Designing a minibinder against the G/T mismatch repair endonuclease

Target, the G/T mismatch repair endonuclease protein: MDIKSKEQRSENMSRIRSTNTKPEQKLFELLDEIDLPYEKHYKATGRPDAVILENKTAIFVDGEFWHGKDFPKWKNNISEFWFKKIRDNIIRDRKVNRTLKSEGWFVVRIWGKSIIKNPEKSKKKILKSYNNRS

Starting binder, 70 residues: QSKLSEKEQKELAKKREKAYKQFQKSLKKAGDDNIPGRLAAINAFHDAMLANGVDEDEIFDFMKEAMDND

Here is the predicted structure of the unmutated complex.
């Protein structure tokens, strides 16, 4: 591989990339509205998008395709490459959940489209997890 | 070929950006619940980017960016 060509391809990607995804930005807006102290992109198992350290709540915002929403309905309509990629992501998510729970975390997973289209439902899910400590 | 001219590099970058923008449009047109439409857009984008010299790992990155921000 030509080093110059590889560097040029990386530059093209950088023109497109954003710092935070749209669902991640929405999550942070909701947490700000709720006025709950949180940390972004926390270094724990699975790299949660946000954590509430006070009660050890780990929050993930999952893209539907990458995390296999309704995978049984469409798994046979994709290439073998994507099938294996998504299957492995689903398996990894389950392991991450088990590990975080064994470490004392409450785990909240929210679909990316759900937080955009129905933020009040997502807010309730976060608040339910937080309030369960009382 | 280990070396591309500046013009050829610019043309490939332009084609890649065009493919990415078309992918964003196709995802929006299909909507969240039209699984066949979204899969068609994914497959079309994957093929277009391969044709423009992007490896599969980088195509994965482009797709994740577009789909997470759709």
């Amino acid at each position: 591989m030509d080093i110059k060509s590889k560097e040029q391809r990386s530059e093209n990607m950088s023109r497109i990339r954003s710092t935070n995804t749209k669902p991640e930005q929405k999550l942070f807006e909701l947490l700000d509205e709720i006025d709950l102290p949180y940390e972004k992109h926390y270094k724990a198992t699975g790299r949660p998008d946000a954590v509430i350290l006070e009660n050890k709540t780990a929050i993930f915002v999952d893209g539907e395709f990458w995390h296999g929403k309704d995978f049984p309905k469409w798994k046979n309509n994709i290439s073998e490459f994507w099938f294996k990629k998504i299957r492995d992501n689903i398996i990894r998510d389950r392991k991450v959940n088990r590990t975080l729970k064994s470490e004392g975390w409450f785990v909240v997973r929210i679909w990316g489209k759900s937080i955009i289209k129905n933020p009040e439902k997502s807010k309730k899910k976060i608040l339910k997890s937080y309030n369960n400590r009382s | 070929q280990s070396k591309l001219s500046e013009k050829e590099q610019k043309e490939l970058a332009k084609k890649r950006e065009k493919a990415y923008k078309q992918f964003q449009k196709s995802l929006k047109k299909a909507g969240d619940d039209n699984i066949p439409g979204r899969l068609a857009a994914i497959n079309a984008f994957h093929d277009a980017m391969l044709a423009n010299g992007v490896d599969e790992d980088e195509i994965f990155d482009f797709m994740k960016e577009a789909m997470d921000n759709d």

The site centered on the target's aromatic Phe65, Trp66, Trp74, Phe81 and Trp82, with Met13, Ile78, Lys85, Lys113 and Lys117 around them. The binder engaged it mainly through helices 2 and 3. All structures and effects on binding were computed estimates, untested by experiment. Each mutant was built on, and compared with, the best design so far, called the reference.

1. The mutation p.Ile35Leu altered a helix 2 residue lying against target Trp74. The mutant was predicted to bind about as avidly as the reference and was not kept. Leucine met the same ring, suggesting that either branching pattern suited it.

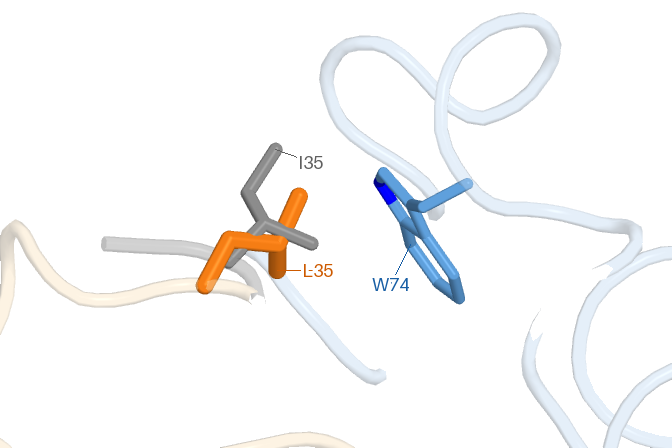
Binder p.Ile35Leu beside target Trp74, with the old side chain gray, the new one orange and the target blue. In every panel, a dashed line is a polar contact in that particular model; only those that persist from model to model count as bonds in the text.

2. In p.Leu39Ile, the original helix 2 leucine touched target Trp74, Asn77 and Ile78. The change yielded a binder modeled as roughly equivalent, and the reference stood. Isoleucine retained those partners, plausibly because size and hydrophobicity were conserved.

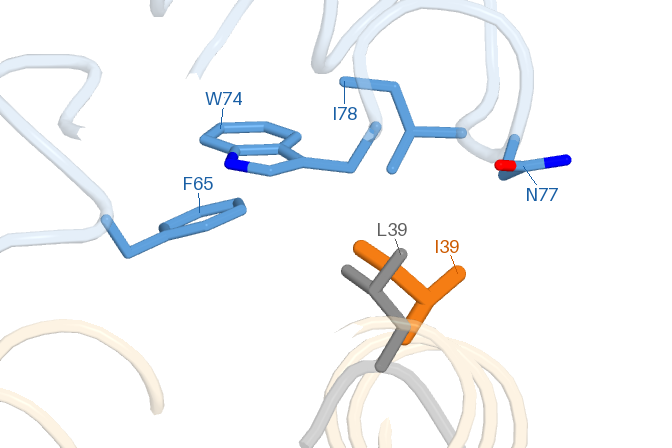
Binder p.Leu39Ile with target Phe65, Trp74, Asn77 and Ile78.

3. The mutant p.Asp32Ser/p.Pro36Ala/p.Leu39Lys replaced a loop aspartate salt-bridged to target Lys113 and Lys117, a proline without steady target contact, and that same leucine. It was predicted to bind worse and was dropped. No reliable binding arrangement emerged. Removing the acid or putting charge against a hydrophobic patch might have been responsible.

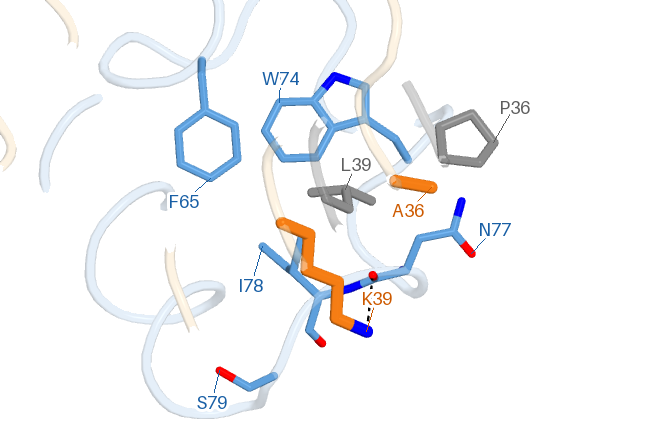
Binder p.Pro36Ala/p.Leu39Lys with target Trp74, Asn77 and Ile78.

4. In helix 3, p.Phe60Ile/p.Asp61Leu replaced a ring touching target Trp66, Trp82 and Lys85, and an acid touching target Met13. On this prediction, the pair strengthened binding, and it became the reference. Both new residues kept those partners, although binder Asp70 lost a backbone hydrogen bond to target Lys113. Leucine probably suited the nonpolar methionine better than aspartate had, but neither mutation was tested alone.

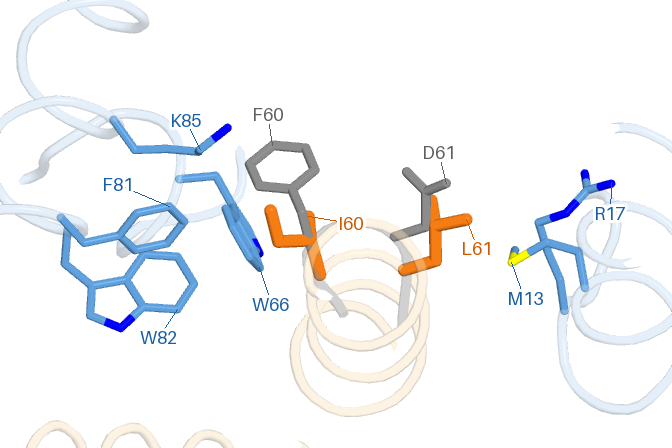
Binder p.Phe60Ile/p.Asp61Leu with target Met13, Trp66, Trp82 and Lys85.

5. The mutation p.Ile59Met changed a helix 3 residue with no consistent target contact. This binder was expected to bind more avidly and became the reference. Methionine reached target Trp82, which also gained a hydrogen bond from binder His46. The longer, flexible side chain presumably spanned a gap that isoleucine could not.

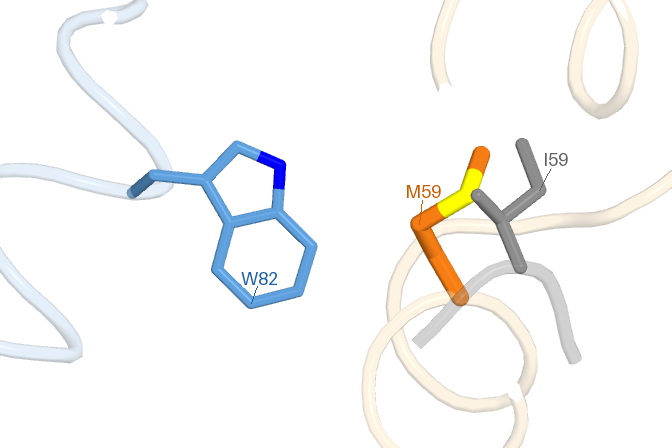
Binder p.Ile59Met with target Trp82.

6. With p.Lys64Phe, a ring replaced a helix 3 lysine resting against target Trp66. This yielded a looser binder in the prediction and was set aside. Phenylalanine touched target Ile16 and Trp66, but the binder shifted, and its helix 1 lost contacts with target Asn12, Arg15 and Ile16. Those losses may have outweighed the gains.

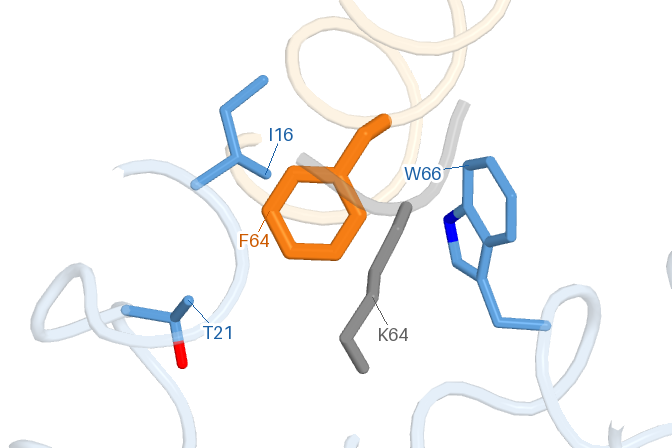
Binder p.Lys64Phe with target Ile16, Thr21 and Trp66.

7. In p.Ala13His/p.His46Thr/p.Lys64Phe, the alanine had touched target Arg15, the histidine target Phe81 and Trp82, and the lysine target Trp66. The variant was predicted to bind better and became the reference. Binder His13 met target Asp2, binder Thr46 kept the hydrogen bond to target Trp82, and the phenylalanine again touched target Ile16 and Trp66. The binder shifted, bringing its Ile42 and Asn43 against target Ile78. Since p.Lys64Phe alone had been unfavorable, the benefit probably depended on one or both companions.

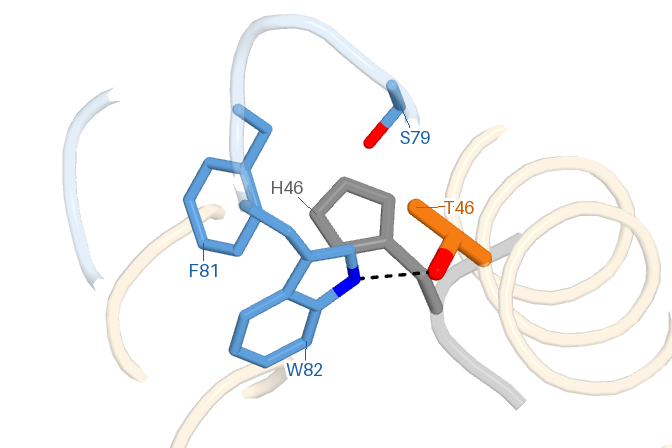
Binder p.His46Thr with target Ser79, Phe81 and Trp82.

8. The mutant p.His13Lys/p.Asn43Trp/p.Thr46Leu changed the histidine beside target Asp2, an asparagine hydrogen-bonded to the target backbone at Asn77 and Ser79, and the threonine bonded to target Trp82. Predicted binding became far weaker, and the mutant was discarded. It could not be placed reliably on the target. Bulky replacements for the small hydrogen-bonding residues were a plausible cause.

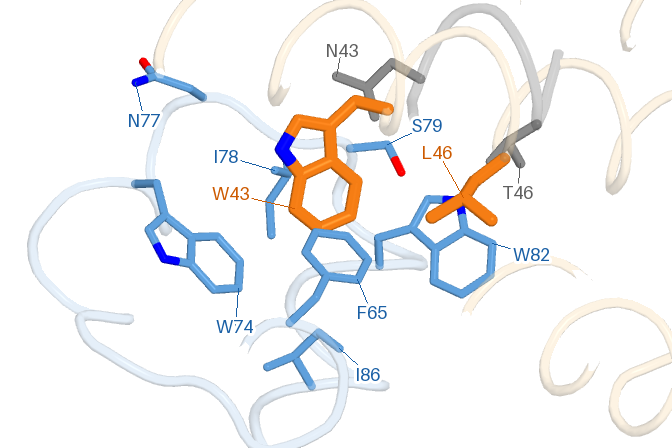
Binder p.Asn43Trp/p.Thr46Leu with target Asn77, Ile78, Ser79 and Trp82.

9. The mutation p.Ile42Leu altered a helix 2 residue nestled among target Phe65, Ile78 and Trp82. The mutant was expected to bind less avidly, so the reference stayed. The binder moved, and leucine kept both aromatic partners but lost target Ile78. Isoleucine's branching apparently fitted this spot better.

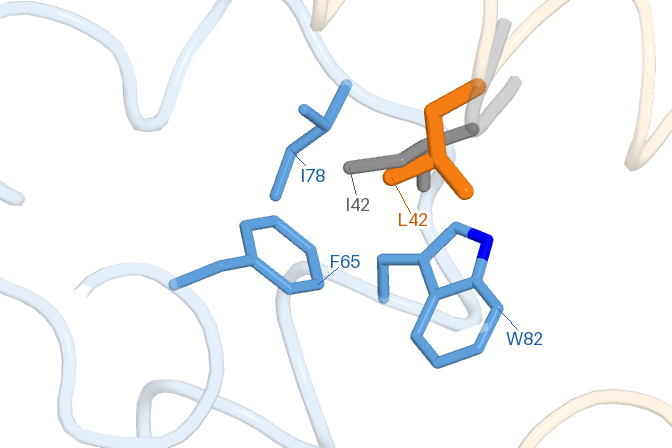
Binder p.Ile42Leu with target Phe65, Ile78 and Trp82.

10. In helix 1, p.Ser26Asp replaced a serine lacking any steady target contact. It yielded a binder computed to be about equivalent and was not retained. Aspartate found no partner either, which probably explained the indifference.

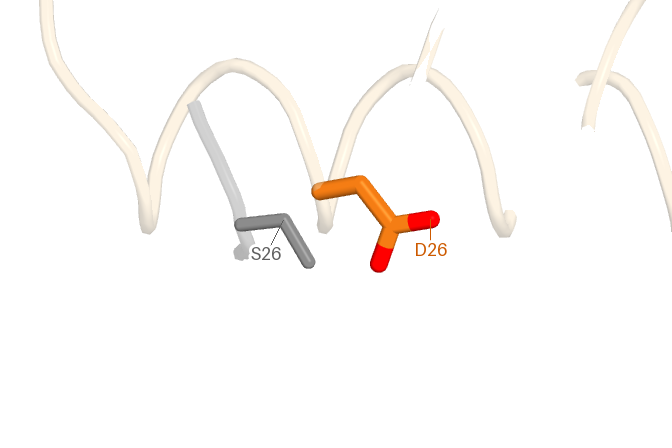
Binder p.Ser26Asp, with no target residue near enough to draw.

11. The mutant p.Phe62Tyr/p.Phe64Gln changed two helix 3 rings, the first without steady target contact, the second touching target Ile16 and Trp66. It was predicted to bind better and became the reference. Tyrosine remained uninvolved, while glutamine kept target Trp66. As the binder shifted, its Glu56 and Asp70 formed salt bridges with target Lys85 and Lys113, respectively, and its Met63 reached target Phe65. The gain may have come from this repositioning, which could not be assigned to either mutation.

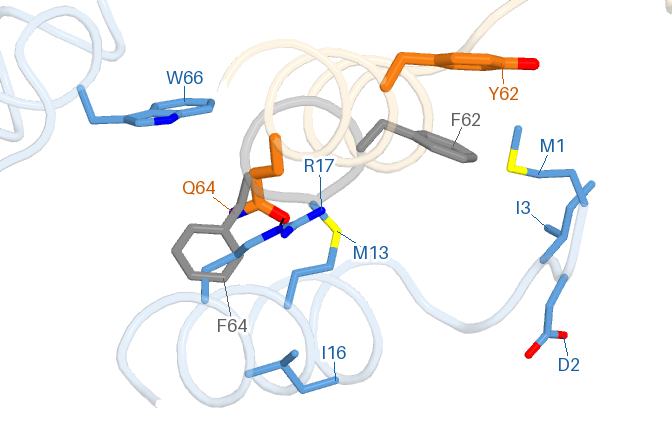
Binder p.Phe62Tyr/p.Phe64Gln with target Met13, Ile16, Arg17 and Trp66.

12. In p.Met59Ile/p.Gln64Lys/p.Met67Val, the first methionine had touched target Phe81 and Trp82, the glutamine target Trp66, and the second methionine target Phe65. On this prediction, binding became far weaker, and the reference stood. Lysine kept its predecessor's partner, but isoleucine lost target Phe81, and valine only grazed target Trp66. Both newly gained salt bridges disappeared. The shorter, branched residues probably lacked methionine's reach.

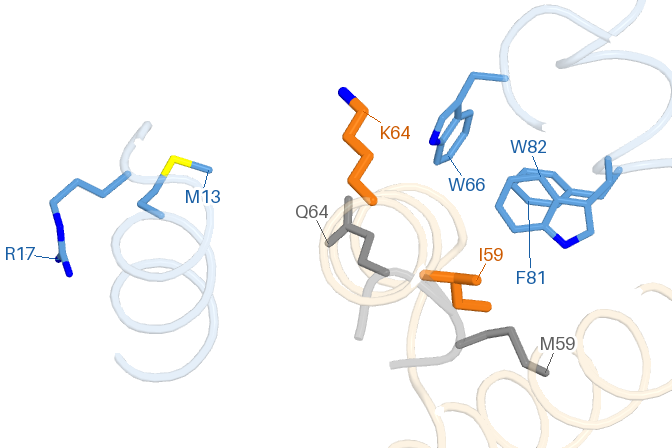
Binder p.Met59Ile/p.Gln64Lys with target Trp66, Phe81 and Trp82.

13. The mutant p.Ile42Val/p.Met63Ile changed two residues touching target Phe65 and Trp82; the isoleucine also met target Ile78, and the methionine target Trp66. It was expected to bind far less avidly and was dropped. The shared partners remained, but the other two were lost as the binder shifted, along with the salt bridge to target Lys85. Shortening both side chains likely left the interface underfilled.

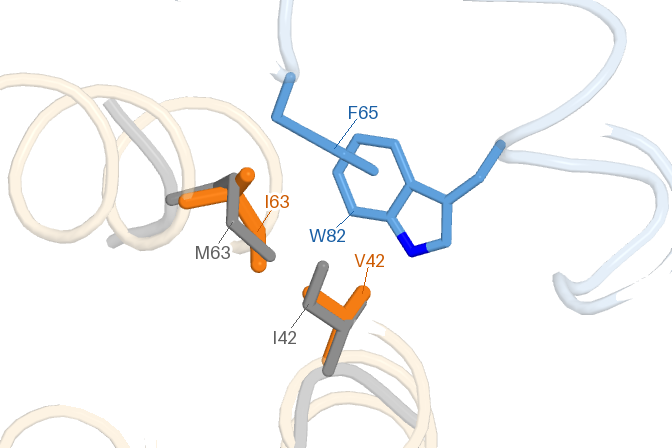
Binder p.Ile42Val/p.Met63Ile with target Phe65 and Trp82, the old binder overlaid on the new pose.

14. In p.Asp32Tyr/p.Glu56Ile/p.Ile60Val, the aspartate had paired with target Lys113 and Lys117, the glutamate with target Lys85, and the isoleucine had touched target Trp66, Phe81, Trp82 and Lys85. The changes yielded a far looser binder in the model and were rejected. The binder shifted, and although tyrosine still touched both lysines, neither position 56 nor 60 reached target Lys85. Losing the acids' salt bridges was a likely contributor.

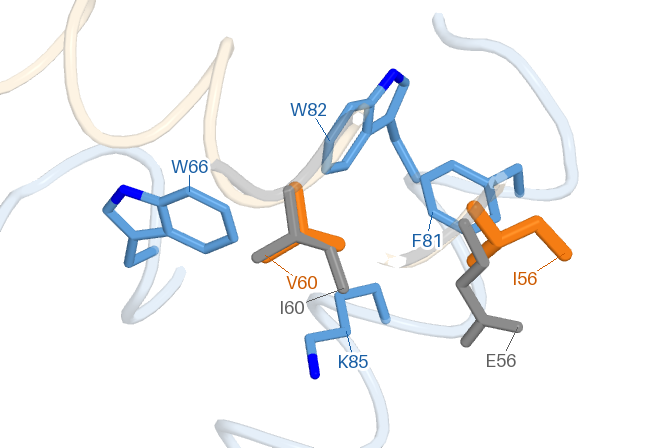
Binder p.Glu56Ile/p.Ile60Val with target Trp66, Phe81, Trp82 and Lys85, the old binder overlaid on the new pose.

15. The mutant p.Glu58Tyr/p.Met63Leu replaced a glutamate that brushed target Arg9 and the methionine against target Phe65, Trp66 and Trp82. It was predicted to bind far worse and was not kept. Tyrosine lay against the arginine and leucine retained the methionine's partners, so local contacts did not explain the result. Losses elsewhere, at target Ile78, Phe81 and Lys85, may have mattered.

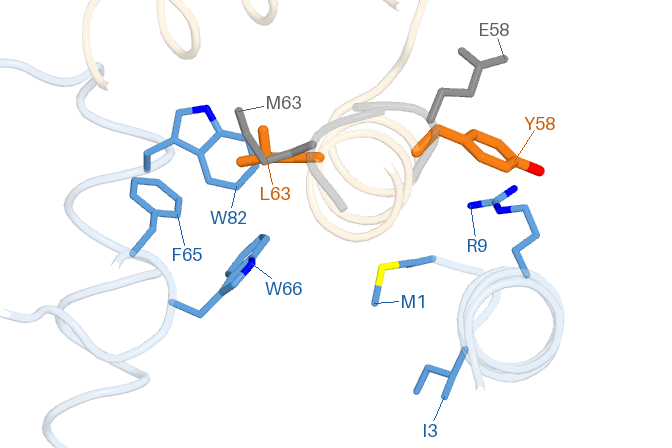
Binder p.Glu58Tyr/p.Met63Leu with target Arg9, Phe65, Trp66 and Trp82.

16. In p.Ile42Leu/p.Thr46Ile, the original isoleucine had touched target Phe65, Ile78 and Trp82, and the threonine had hydrogen-bonded to that tryptophan. Predicted binding became far weaker, leaving the reference unchanged. No dependable complex was obtained. Because p.Ile42Leu alone had cost less, replacing the threonine's hydroxyl with nonpolar bulk probably added to the damage.

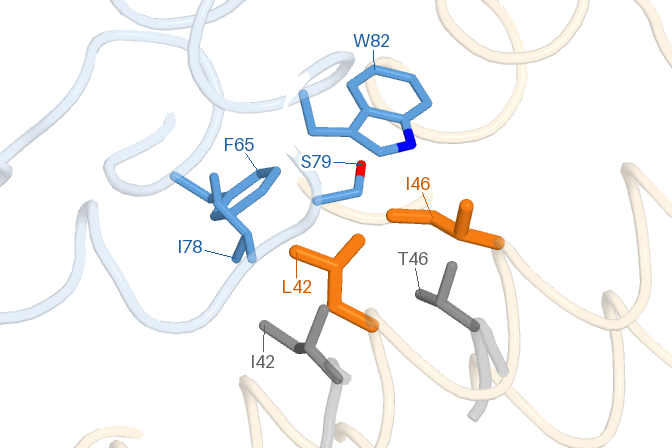
Binder p.Ile42Leu/p.Thr46Ile with target Phe65, Ile78, Ser79 and Trp82.

The best design overall was mutant 11, which carried p.Ala13His/p.His46Thr/p.Ile59Met/p.Phe60Ile/p.Asp61Leu/p.Phe62Tyr/p.Lys64Gln. It was predicted to bind far better than the starting binder, with a confidently modeled interface.

Final binder: QSKLSEKEQKELHKKREKAYKQFQKSLKKAGDDNIPGRLAAINAFTDAMLANGVDEDEMILYMQEAMDND

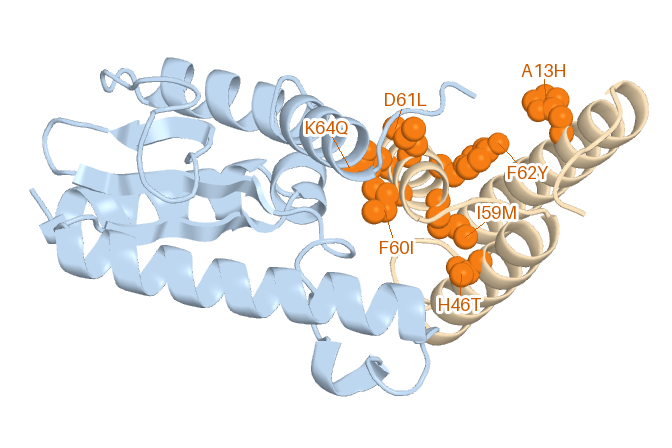
The final complex, with the target pale blue, the binder pale orange and side chains differing from the start as orange spheres.

The predictions favored nonpolar, nonaromatic side chains against the target's aromatic patch: long, flexible methionines at binder positions 59, 63 and 67, and isoleucines at 42 and 60. Binder positions 35 and 39 accepted leucine or isoleucine against target Trp74, while binder Leu61 covered target Met13. Polar residues completed the fit, with binder Asn43 hydrogen-bonding to the target's loop backbone, binder Thr46 to target Trp82, and binder Gln64 resting against target Trp66. Acids at binder positions 32, 56 and 70 matched the target's surrounding lysines.

The predictions disfavored shortening the central nonpolar side chains, leucine at binder position 42, bulky nonpolar residues at 43 and 46, and removing the acids at 32 and 56. Most of these preferences came from combined mutations, so they applied more firmly to groups of positions than to any single residue.